Q: The target is a DUF427 domain-containing protein from Actinomycetes. Its site mixes charged and polar side chains with valines and leucines, so a binder must cover greasy surface while compensating polar groups for the water they lose. How does this antibody Fv approach that?

Target sequence: MPKAVWNDVVVAESDDIVVLEGNKYFPRASVREDVLRPSEKHTVCLWKGRASYYSLELDGERAENAVVYYPEPKPDARTIADRVYFTRDIKILD

Starting design: VH: QVQLVQSGAEVKKPGASVKVSCKASGYTFTDYLMHWVRQAPGQGLEWMGYINPDNGKAKYNEKFKGKATMTSDTSASTAYMELSSLRSDDTAVYYCARASDEGGFFAYWGQGTTVTVSS VL: DIVMTQSPSTLSASVGDRVTITCKASQSIRSYLAWYQQKPGKAPKLLISDASTLQSGVPSRFSGSGSGTEFTLTISSLQPDDFATYFCQQAFSQSRTFGQGTKLEIK

This is the structural model for those sequences.
């Protein structure tokens, strides 16, 4: 089962993964809610839409903007709706 | 094969310091955290913290902040843990440990380094 | 910190016995729990990860169960090689904590 691991702590785990442009998208519901922190960061992809972010925080450690999602994906990216992927030092293990 | 080989036993007087080494082989050293775990005589295991060899940043158990300093030398594939201002209750076996490829549980352990602090 | 409490602290048993060791977490750790075996003078050995996943090379008489706050390690038929100290450990937080240990002794 694929896992997203942050500093040897599992923060998401699911068999239901969508791969788009080499990024592994986990269901949003599979992410530990207690580690998520809101972010004001947004970026724009012409064909996927506007990306939004979460930061991760646990035990005094923080990974800024380490979680990426598309709240309103454009039609060609509808498979990543209600999903997130992880950036930076977040390992994806199988 | 992943292997963690620690430096040898140390006998120290109170107030001294000690630096324990953990040489890693069989994997890419900078890809994994190196954890340190202590075990006082006849006691259980106690997580002390880790060093991230990729960026040089450490995280400490609050109990060991100011006591332990964790570093690494990436060119030597070696992690270090230094204990300062030693007291008799710092007498313990100190282990380095690495997480498994499948998650955050310690699959690989050094053989342990006994540090004895006596007057 | 998440406190891990093992029971019993010492367990006396005979070869062939079925033994059970329990571990209780002070808060839910879901299934992020490991069991280790340690013999005198040796480093701990990982037996079970993720509460119930048996590690490669570990005999099938070992099993783990539980989720949330209560977990068990079971040895279905005790062998001479199994006399050791057993520790549980959570990896739900980055600040790892271990149970205080259970010493399994020959009766």

A: Its loops surround target Asn7 and Asp8 and reach the neighbouring strands. All structures and outcomes here are computed predictions, untested by experiment. Numbering is sequential along each chain, and heavy and light always denote the antibody. Each candidate is compared with the reference, the best design so far.

Q: What about heavy serine 100 to aspartate, heavy aspartate 101 to glutamate and light arginine 30 to serine?

A: Heavy Ser100 has no steady contact, heavy Asp101 grazes target Leu93, and light Arg30 grazes target Arg32. Predicted binding is much weaker. No reliable complex emerges, and such faint original contacts don't explain why.

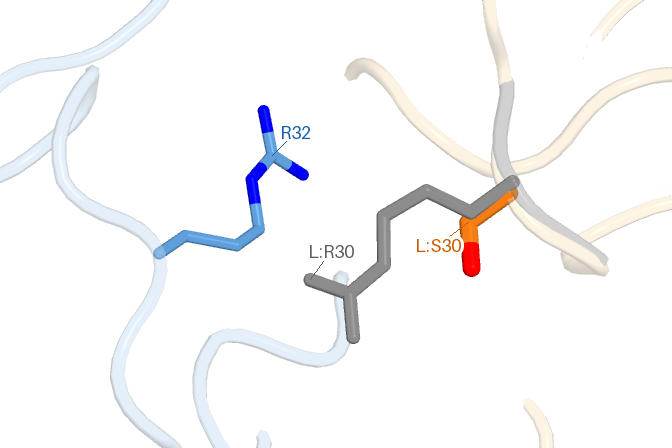
Light arginine 30 to serine is overlaid on the reference pose near target Arg32, with the old side chain gray, the new one orange and target residues blue. In every panel, a dashed line is a polar contact in that particular model; some don't hold up in repeat predictions, and the text doesn't count them.

Q: And light tyrosine 32 to methionine?

A: The tyrosine rests on target Val10 and hydrogen-bonds to target Glu13. The change is predicted to be severely damaging. The antibody cannot be placed with confidence, perhaps because methionine offers neither the flat ring nor the hydroxyl.

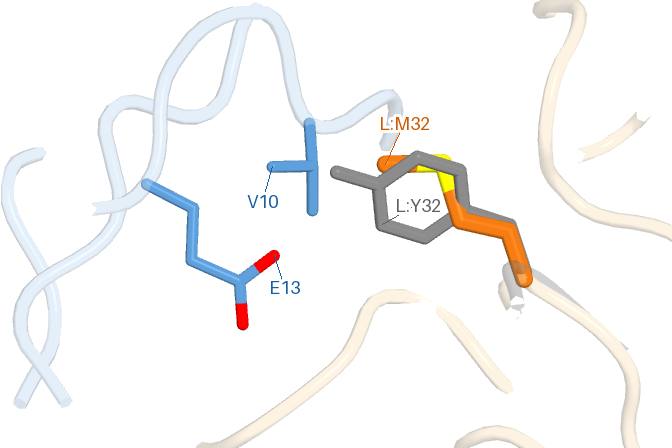
Light tyrosine 32 to methionine is overlaid on the reference pose beside target Val10 and Glu13.

Q: How about heavy tyrosine 32 to leucine with heavy alanine 99 to lysine?

A: Heavy Tyr32 brushes target Lys91, and heavy Ala99 lies against target Asp8. The pair is expected to hurt. The leucine has no steady contact, while the lysine touches Asp8 without forming a salt bridge. An unpaired charge may be costly there, but so may the lost ring.

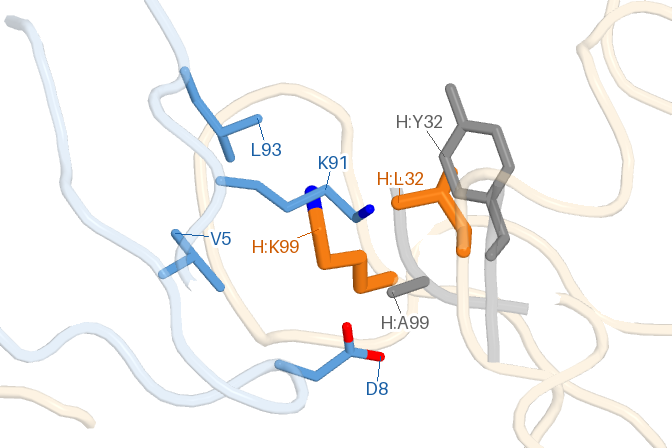
Heavy alanine 99 to lysine and tyrosine 32 to leucine appear with target Val5, Asp8, Lys91 and Leu93.

Q: What of heavy histidine 35 to lysine and light serine 95 to arginine?

A: The histidine hydrogen-bonds to target Asp8, and the serine's backbone to target Asp59. Predicted binding is far weaker, with no dependable pose. Both charges look complementary, but either longer side chain may fit poorly.

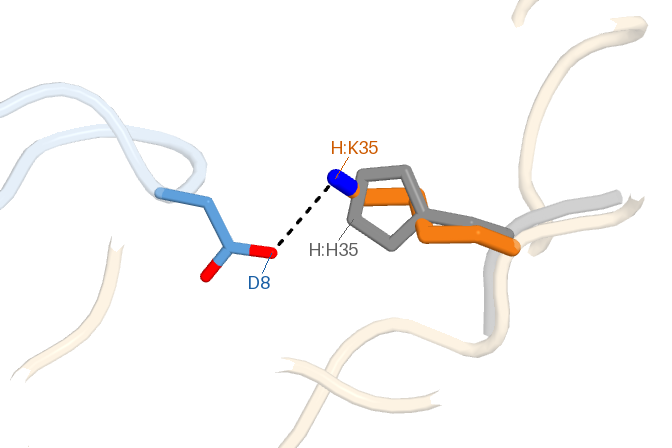
Heavy histidine 35 to lysine is shown with target Asp8.

Q: And light glutamine 94 to leucine?

A: In CDR-L3, the glutamine lies against target Asn7, Val9 and Glu61, its backbone hydrogen-bonded to target Asp59. Predicted binding is stronger, and this becomes the reference. Leucine keeps those contacts and adds packing against target Leu58 and Asp59. A nonpolar side chain probably suits Val9 and Leu58 better than an amide that must shed water.

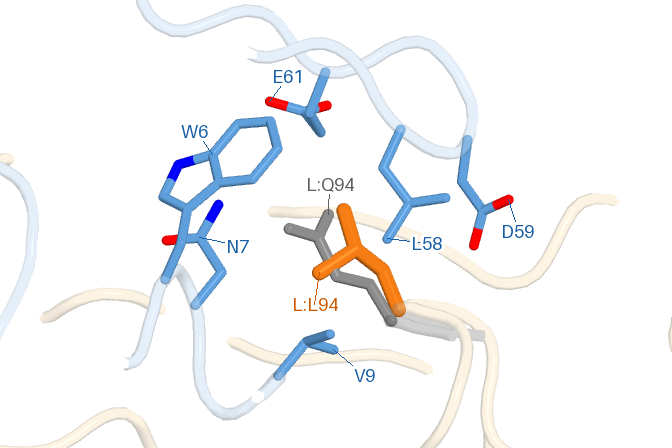
Light glutamine 94 to leucine appears among target Trp6, Asn7, Val9, Leu58, Asp59 and Glu61.

Q: What about heavy glutamate 102 to aspartate, heavy glycine 104 to valine and light phenylalanine 92 to tyrosine?

A: The glutamate's backbone hydrogen-bonds to target Lys3, and the glycine hardly reaches target Asp8. The phenylalanine holds target Arg32 through packing and a backbone hydrogen bond. The combination is predicted to be advantageous, and all three changes carry forward.

Both backbone bonds persist. Heavy Val104, in CDR-H3, now covers target Val5, Asp8, Val9 and Val10, and light Tyr92 adds a hydrogen bond to target Asp34. Heavy Ala99 loses its packing on Asp8, and light Asp50 its salt bridge to Lys3. Covering the valines plausibly outweighs those losses, though no change is isolated.

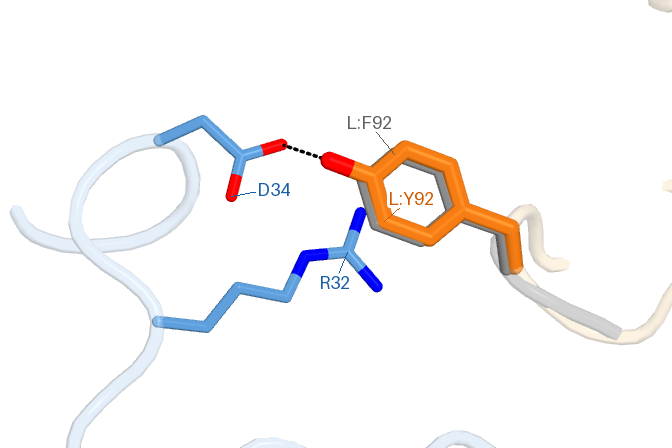
Light phenylalanine 92 to tyrosine is shown with target Arg32 and Asp34.

Q: How does heavy tyrosine 32 to glutamate fare?

A: This CDR-H1 ring only skims target Lys91. The change is predicted to be tolerated, without gain, so the reference stays. Glutamate forms a salt bridge with Lys91 but sits near negative target Asp8, and heavy Asp102 loses its backbone bond to target Lys3. These effects may cancel.

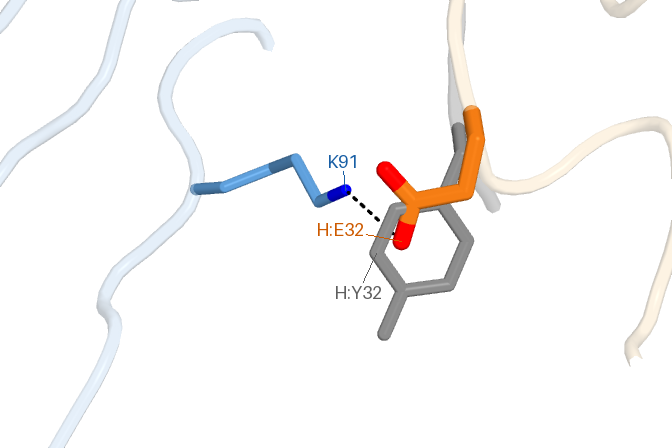
Heavy tyrosine 32 to glutamate is shown beside target Lys91.

Q: And heavy aspartate 101 to glycine, light tyrosine 92 to histidine and light arginine 96 to threonine?

A: The aspartate grazes target Leu93, and the tyrosine engages target Arg32 and Asp34. The arginine lies against target Asp8 and hydrogen-bonds to its backbone. This set is expected to hurt badly. No trustworthy pose results. Threonine may be too short to reach that backbone, although the other changes could contribute.

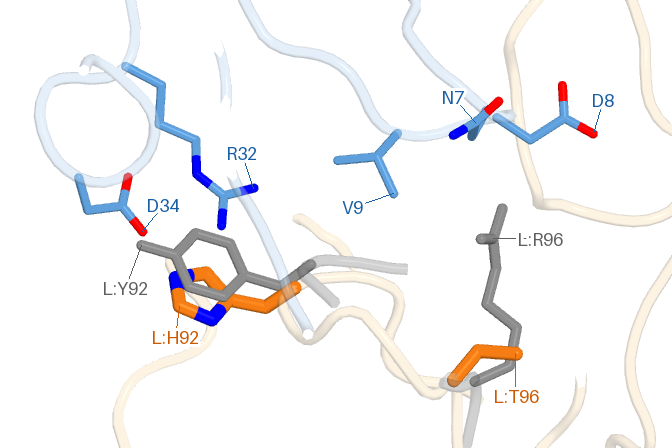
Light tyrosine 92 to histidine and arginine 96 to threonine are overlaid on the reference pose near target Asp8, Arg32 and Asp34.

Q: What of heavy histidine 35 to arginine, heavy valine 104 to histidine and light tyrosine 32 to arginine?

A: Heavy His35 bonds to target Asp8, heavy Val104 covers the target's valines, and light Tyr32 meets target Val10 and Glu13. Predicted binding is much weaker. The arginines form salt bridges with Asp8 and Glu13, but heavy His104 misses target Val5 and Val9, and heavy Tyr50 loses its packing and hydrogen bond with target Asn7. New charge pairs apparently cannot repay a disturbed fit.

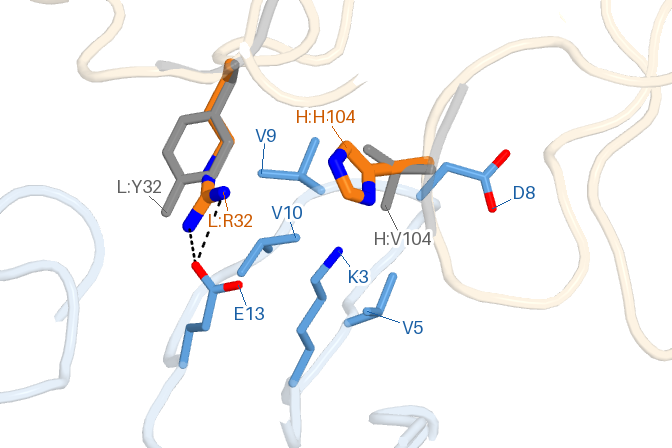
Heavy valine 104 to histidine and light tyrosine 32 to arginine appear with target Lys3, Val5, Asp8, Val9, Val10 and Glu13.

Q: How about light tyrosine 92 to asparagine with light arginine 96 to lysine?

A: The tyrosine contacts target Arg32 and Asp34, and the arginine target Asp8. Predicted binding is about the same, and neither change is kept. Asparagine retains only the backbone bond to Arg32, which light Arg30 now leans on despite their like charges. Lysine preserves both the packing and the bond to Asp8's backbone, suggesting that another long, positive donor suffices.

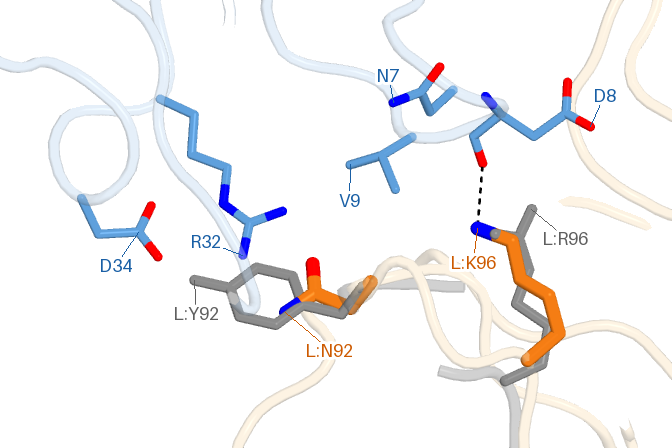
Light tyrosine 92 to asparagine and arginine 96 to lysine appear with target Asp8, Arg32 and Asp34.

Q: And heavy valine 104 to glycine with light arginine 30 to serine?

A: The valine spans target Val5, Asp8, Val9 and Val10, while the arginine brushes target Arg32. The pair is predicted to be very damaging. Glycine scarcely reaches Asp8, serine has no steady contact, and light Arg96 stops packing against Asp8, although heavy Ala99 and light Asp50 regain their original contacts. Uncovering the valines is a likely cause, but both candidates with light Ser30 fare badly, so it may share the blame.

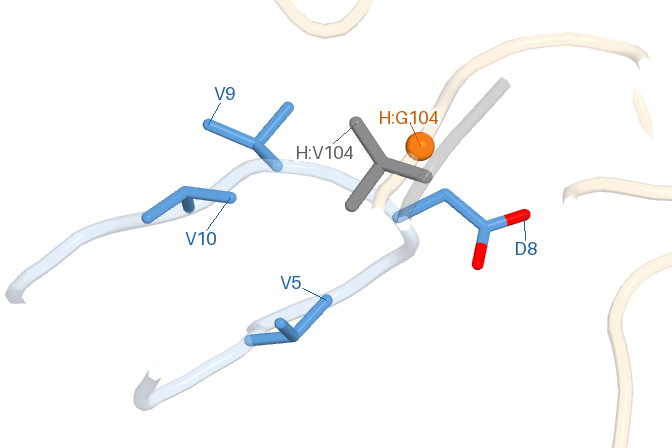
Heavy valine 104 to glycine is shown with target Val5, Asp8, Val9 and Val10.

Q: What about heavy leucine 33 to threonine and light serine 93 to valine?

A: The leucine rests against target Asn7 and Asp8, and the serine skims target Val9, Leu58 and Asp59. Predicted binding is far weaker. Threonine touches and hydrogen-bonds to Asp8 but leaves Asn7, while valine stays as peripheral as serine. The lost leucine packing may matter more than the added bond.

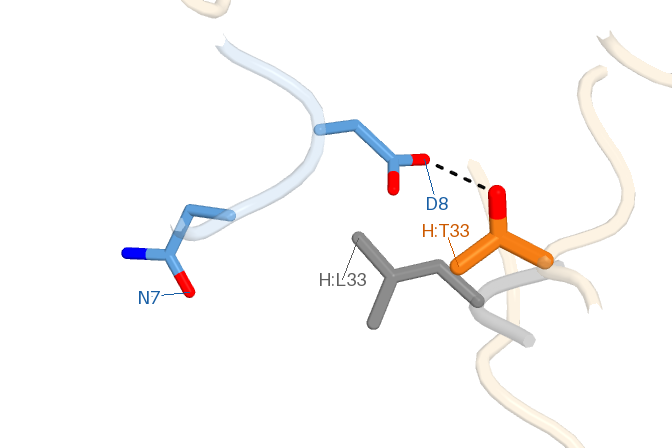
Heavy leucine 33 to threonine is shown beside target Asn7 and Asp8.

Q: And heavy alanine 99 to arginine with heavy alanine 107 to glycine?

A: In CDR-H3, Ala99 now only grazes target Asp8, and Ala107 has no steady contact. The pair is expected to help and enters the reference. Arginine forms a salt bridge with Asp8 and packs against it and target Leu93. Glycine makes no steady contact, and heavy Asp102 loses its backbone bond to target Lys3. Arginine's broad, charged tip may achieve a pairing that the earlier lysine misses, though glycine could also help the loop adjust.

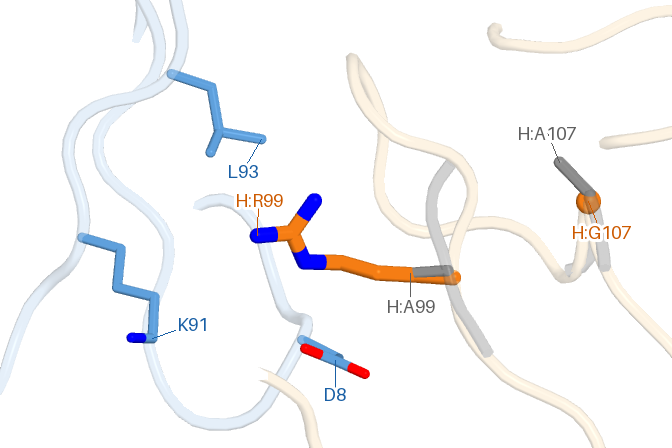
Heavy alanine 99 to arginine and alanine 107 to glycine appear with target Asp8, Lys91 and Leu93.

Q: What of heavy leucine 33 to histidine and light alanine 91 to phenylalanine?

A: The leucine covers target Asn7 and Asp8, and the alanine brushes target Val9. Predicted binding is weaker. Histidine keeps only Asp8, phenylalanine makes little contact, and light Leu94 loses Asn7, although light Arg96 gains a bond to that residue's backbone. Reduced packing around Asn7 is again a possible cause, as is the added bulk.

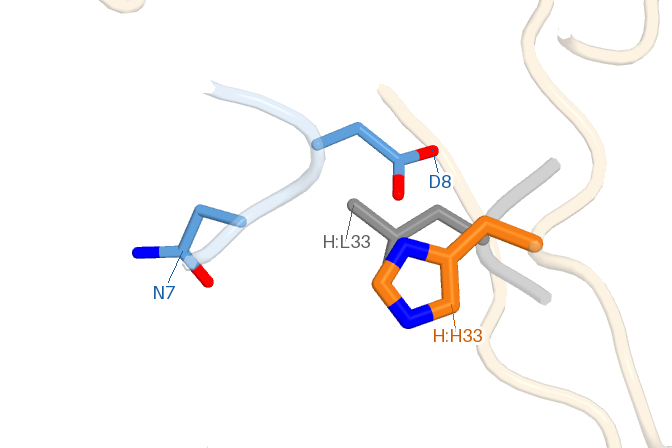
Heavy leucine 33 to histidine is shown beside target Asn7 and Asp8.

Q: How about heavy glycine 103 to arginine with light serine 93 to alanine?

A: The glycine grazes target Leu93, and the serine target Val9, Leu58 and Asp59. Together the changes are predicted to be neutral, so the reference holds. Arginine approaches the like charge of target Lys3, and alanine makes only faint contact. Neither position seems to contribute much.

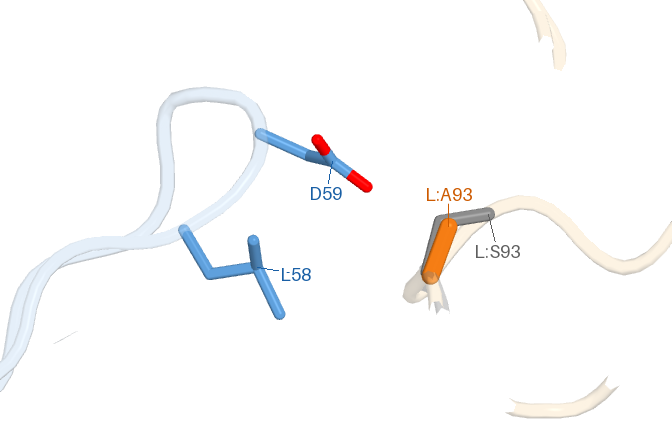
Light serine 93 to alanine is shown near target Leu58 and Asp59.

Q: And light serine 93 to arginine alone?

A: The serine has those same glancing contacts. Predicted binding is essentially unchanged, and serine stays. Arginine packs against target Leu58 and Asp59 and forms a salt bridge with the latter. The cost of dehydrating and immobilizing it may offset that gain.

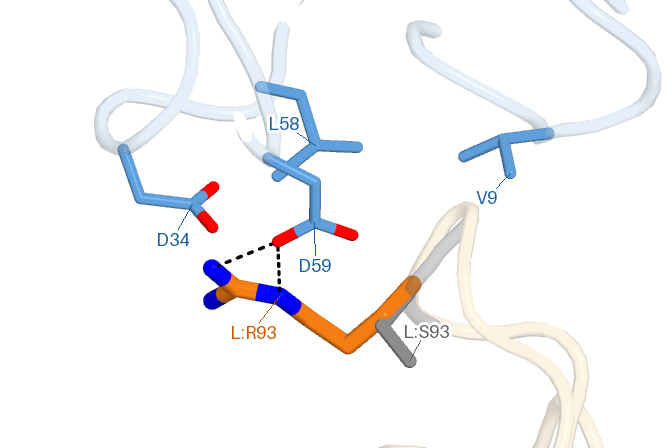
Light serine 93 to arginine appears with target Val9, Asp34, Leu58 and Asp59.

Q: What about light tyrosine 92 to glutamine with light serine 93 to lysine?

A: The tyrosine packs against target Arg32 and bonds to it through the backbone, while the serine remains marginal. The pair is expected neither to help nor to hurt, and is not adopted. Glutamine keeps only the backbone bond. Lysine touches target Asp59, light Ser95 regains a backbone bond there, and light Arg30 nears the positive Arg32. Small gains and losses probably balance.

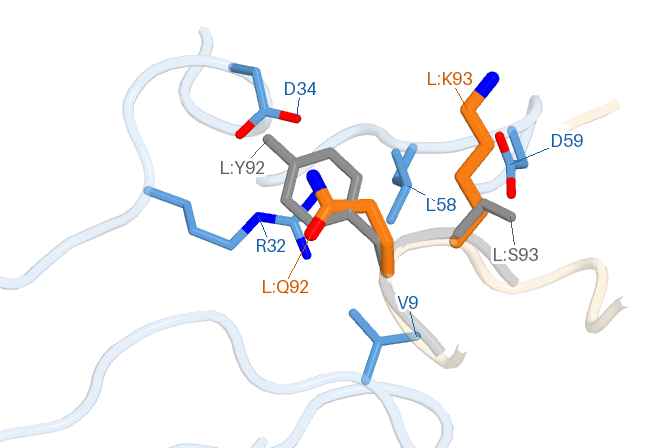
Light tyrosine 92 to glutamine and serine 93 to lysine appear with target Arg32, Asp34, Leu58 and Asp59.

Q: Which design is best overall?

A: It carries heavy Arg99, Asp102, Val104 and Gly107 with light Tyr92 and Leu94. Its predicted binding is much stronger than the starting design's, and its interface is modelled with confidence.

Final design: VH: QVQLVQSGAEVKKPGASVKVSCKASGYTFTDYLMHWVRQAPGQGLEWMGYINPDNGKAKYNEKFKGKATMTSDTSASTAYMELSSLRSDDTAVYYCARRSDDGVFFGYWGQGTTVTVSS VL: DIVMTQSPSTLSASVGDRVTITCKASQSIRSYLAWYQQKPGKAPKLLISDASTLQSGVPSRFSGSGSGTEFTLTISSLQPDDFATYFCQQAYSLSRTFGQGTKLEIK

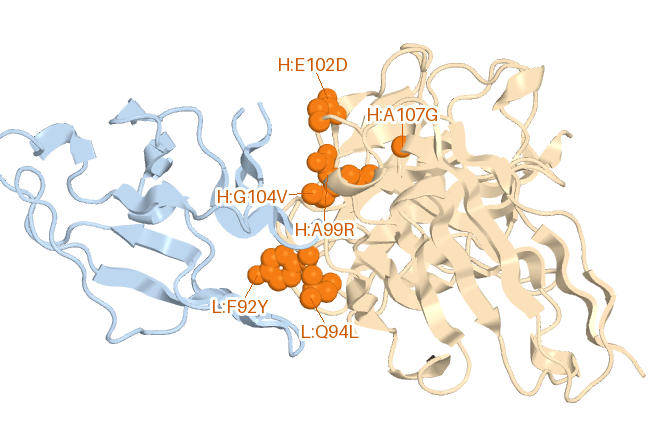
The whole final complex shows the target in pale blue and the binder in pale orange, with side chains that differ from the start as orange spheres.

Q: What does this target want from a binder?

A: The predictions favor a close fit around target Asn7 and Asp8: packing from heavy Leu33, hydrogen bonds from heavy His35 and Tyr50, a salt bridge from heavy Arg99, and arginine or lysine at light 96. Alongside, they favor nonpolar cover for the target's valines and Leu58 from heavy Val104 and light Leu94, the leucine being the only gain isolated by a single change. Light Tyr32 supplies a ring for target Val10 and a hydroxyl for target Glu13, while heavy Lys59 pairs with target Glu61. Light 92 and 93 appear more permissive.

They argue against giving up packing on Asn7 or the valines, placing long positive side chains at heavy 35, or shortening light 30 or 96, though that evidence comes from combined changes. An extra salt bridge does not by itself assure stronger predicted binding, especially when the surrounding fit suffers.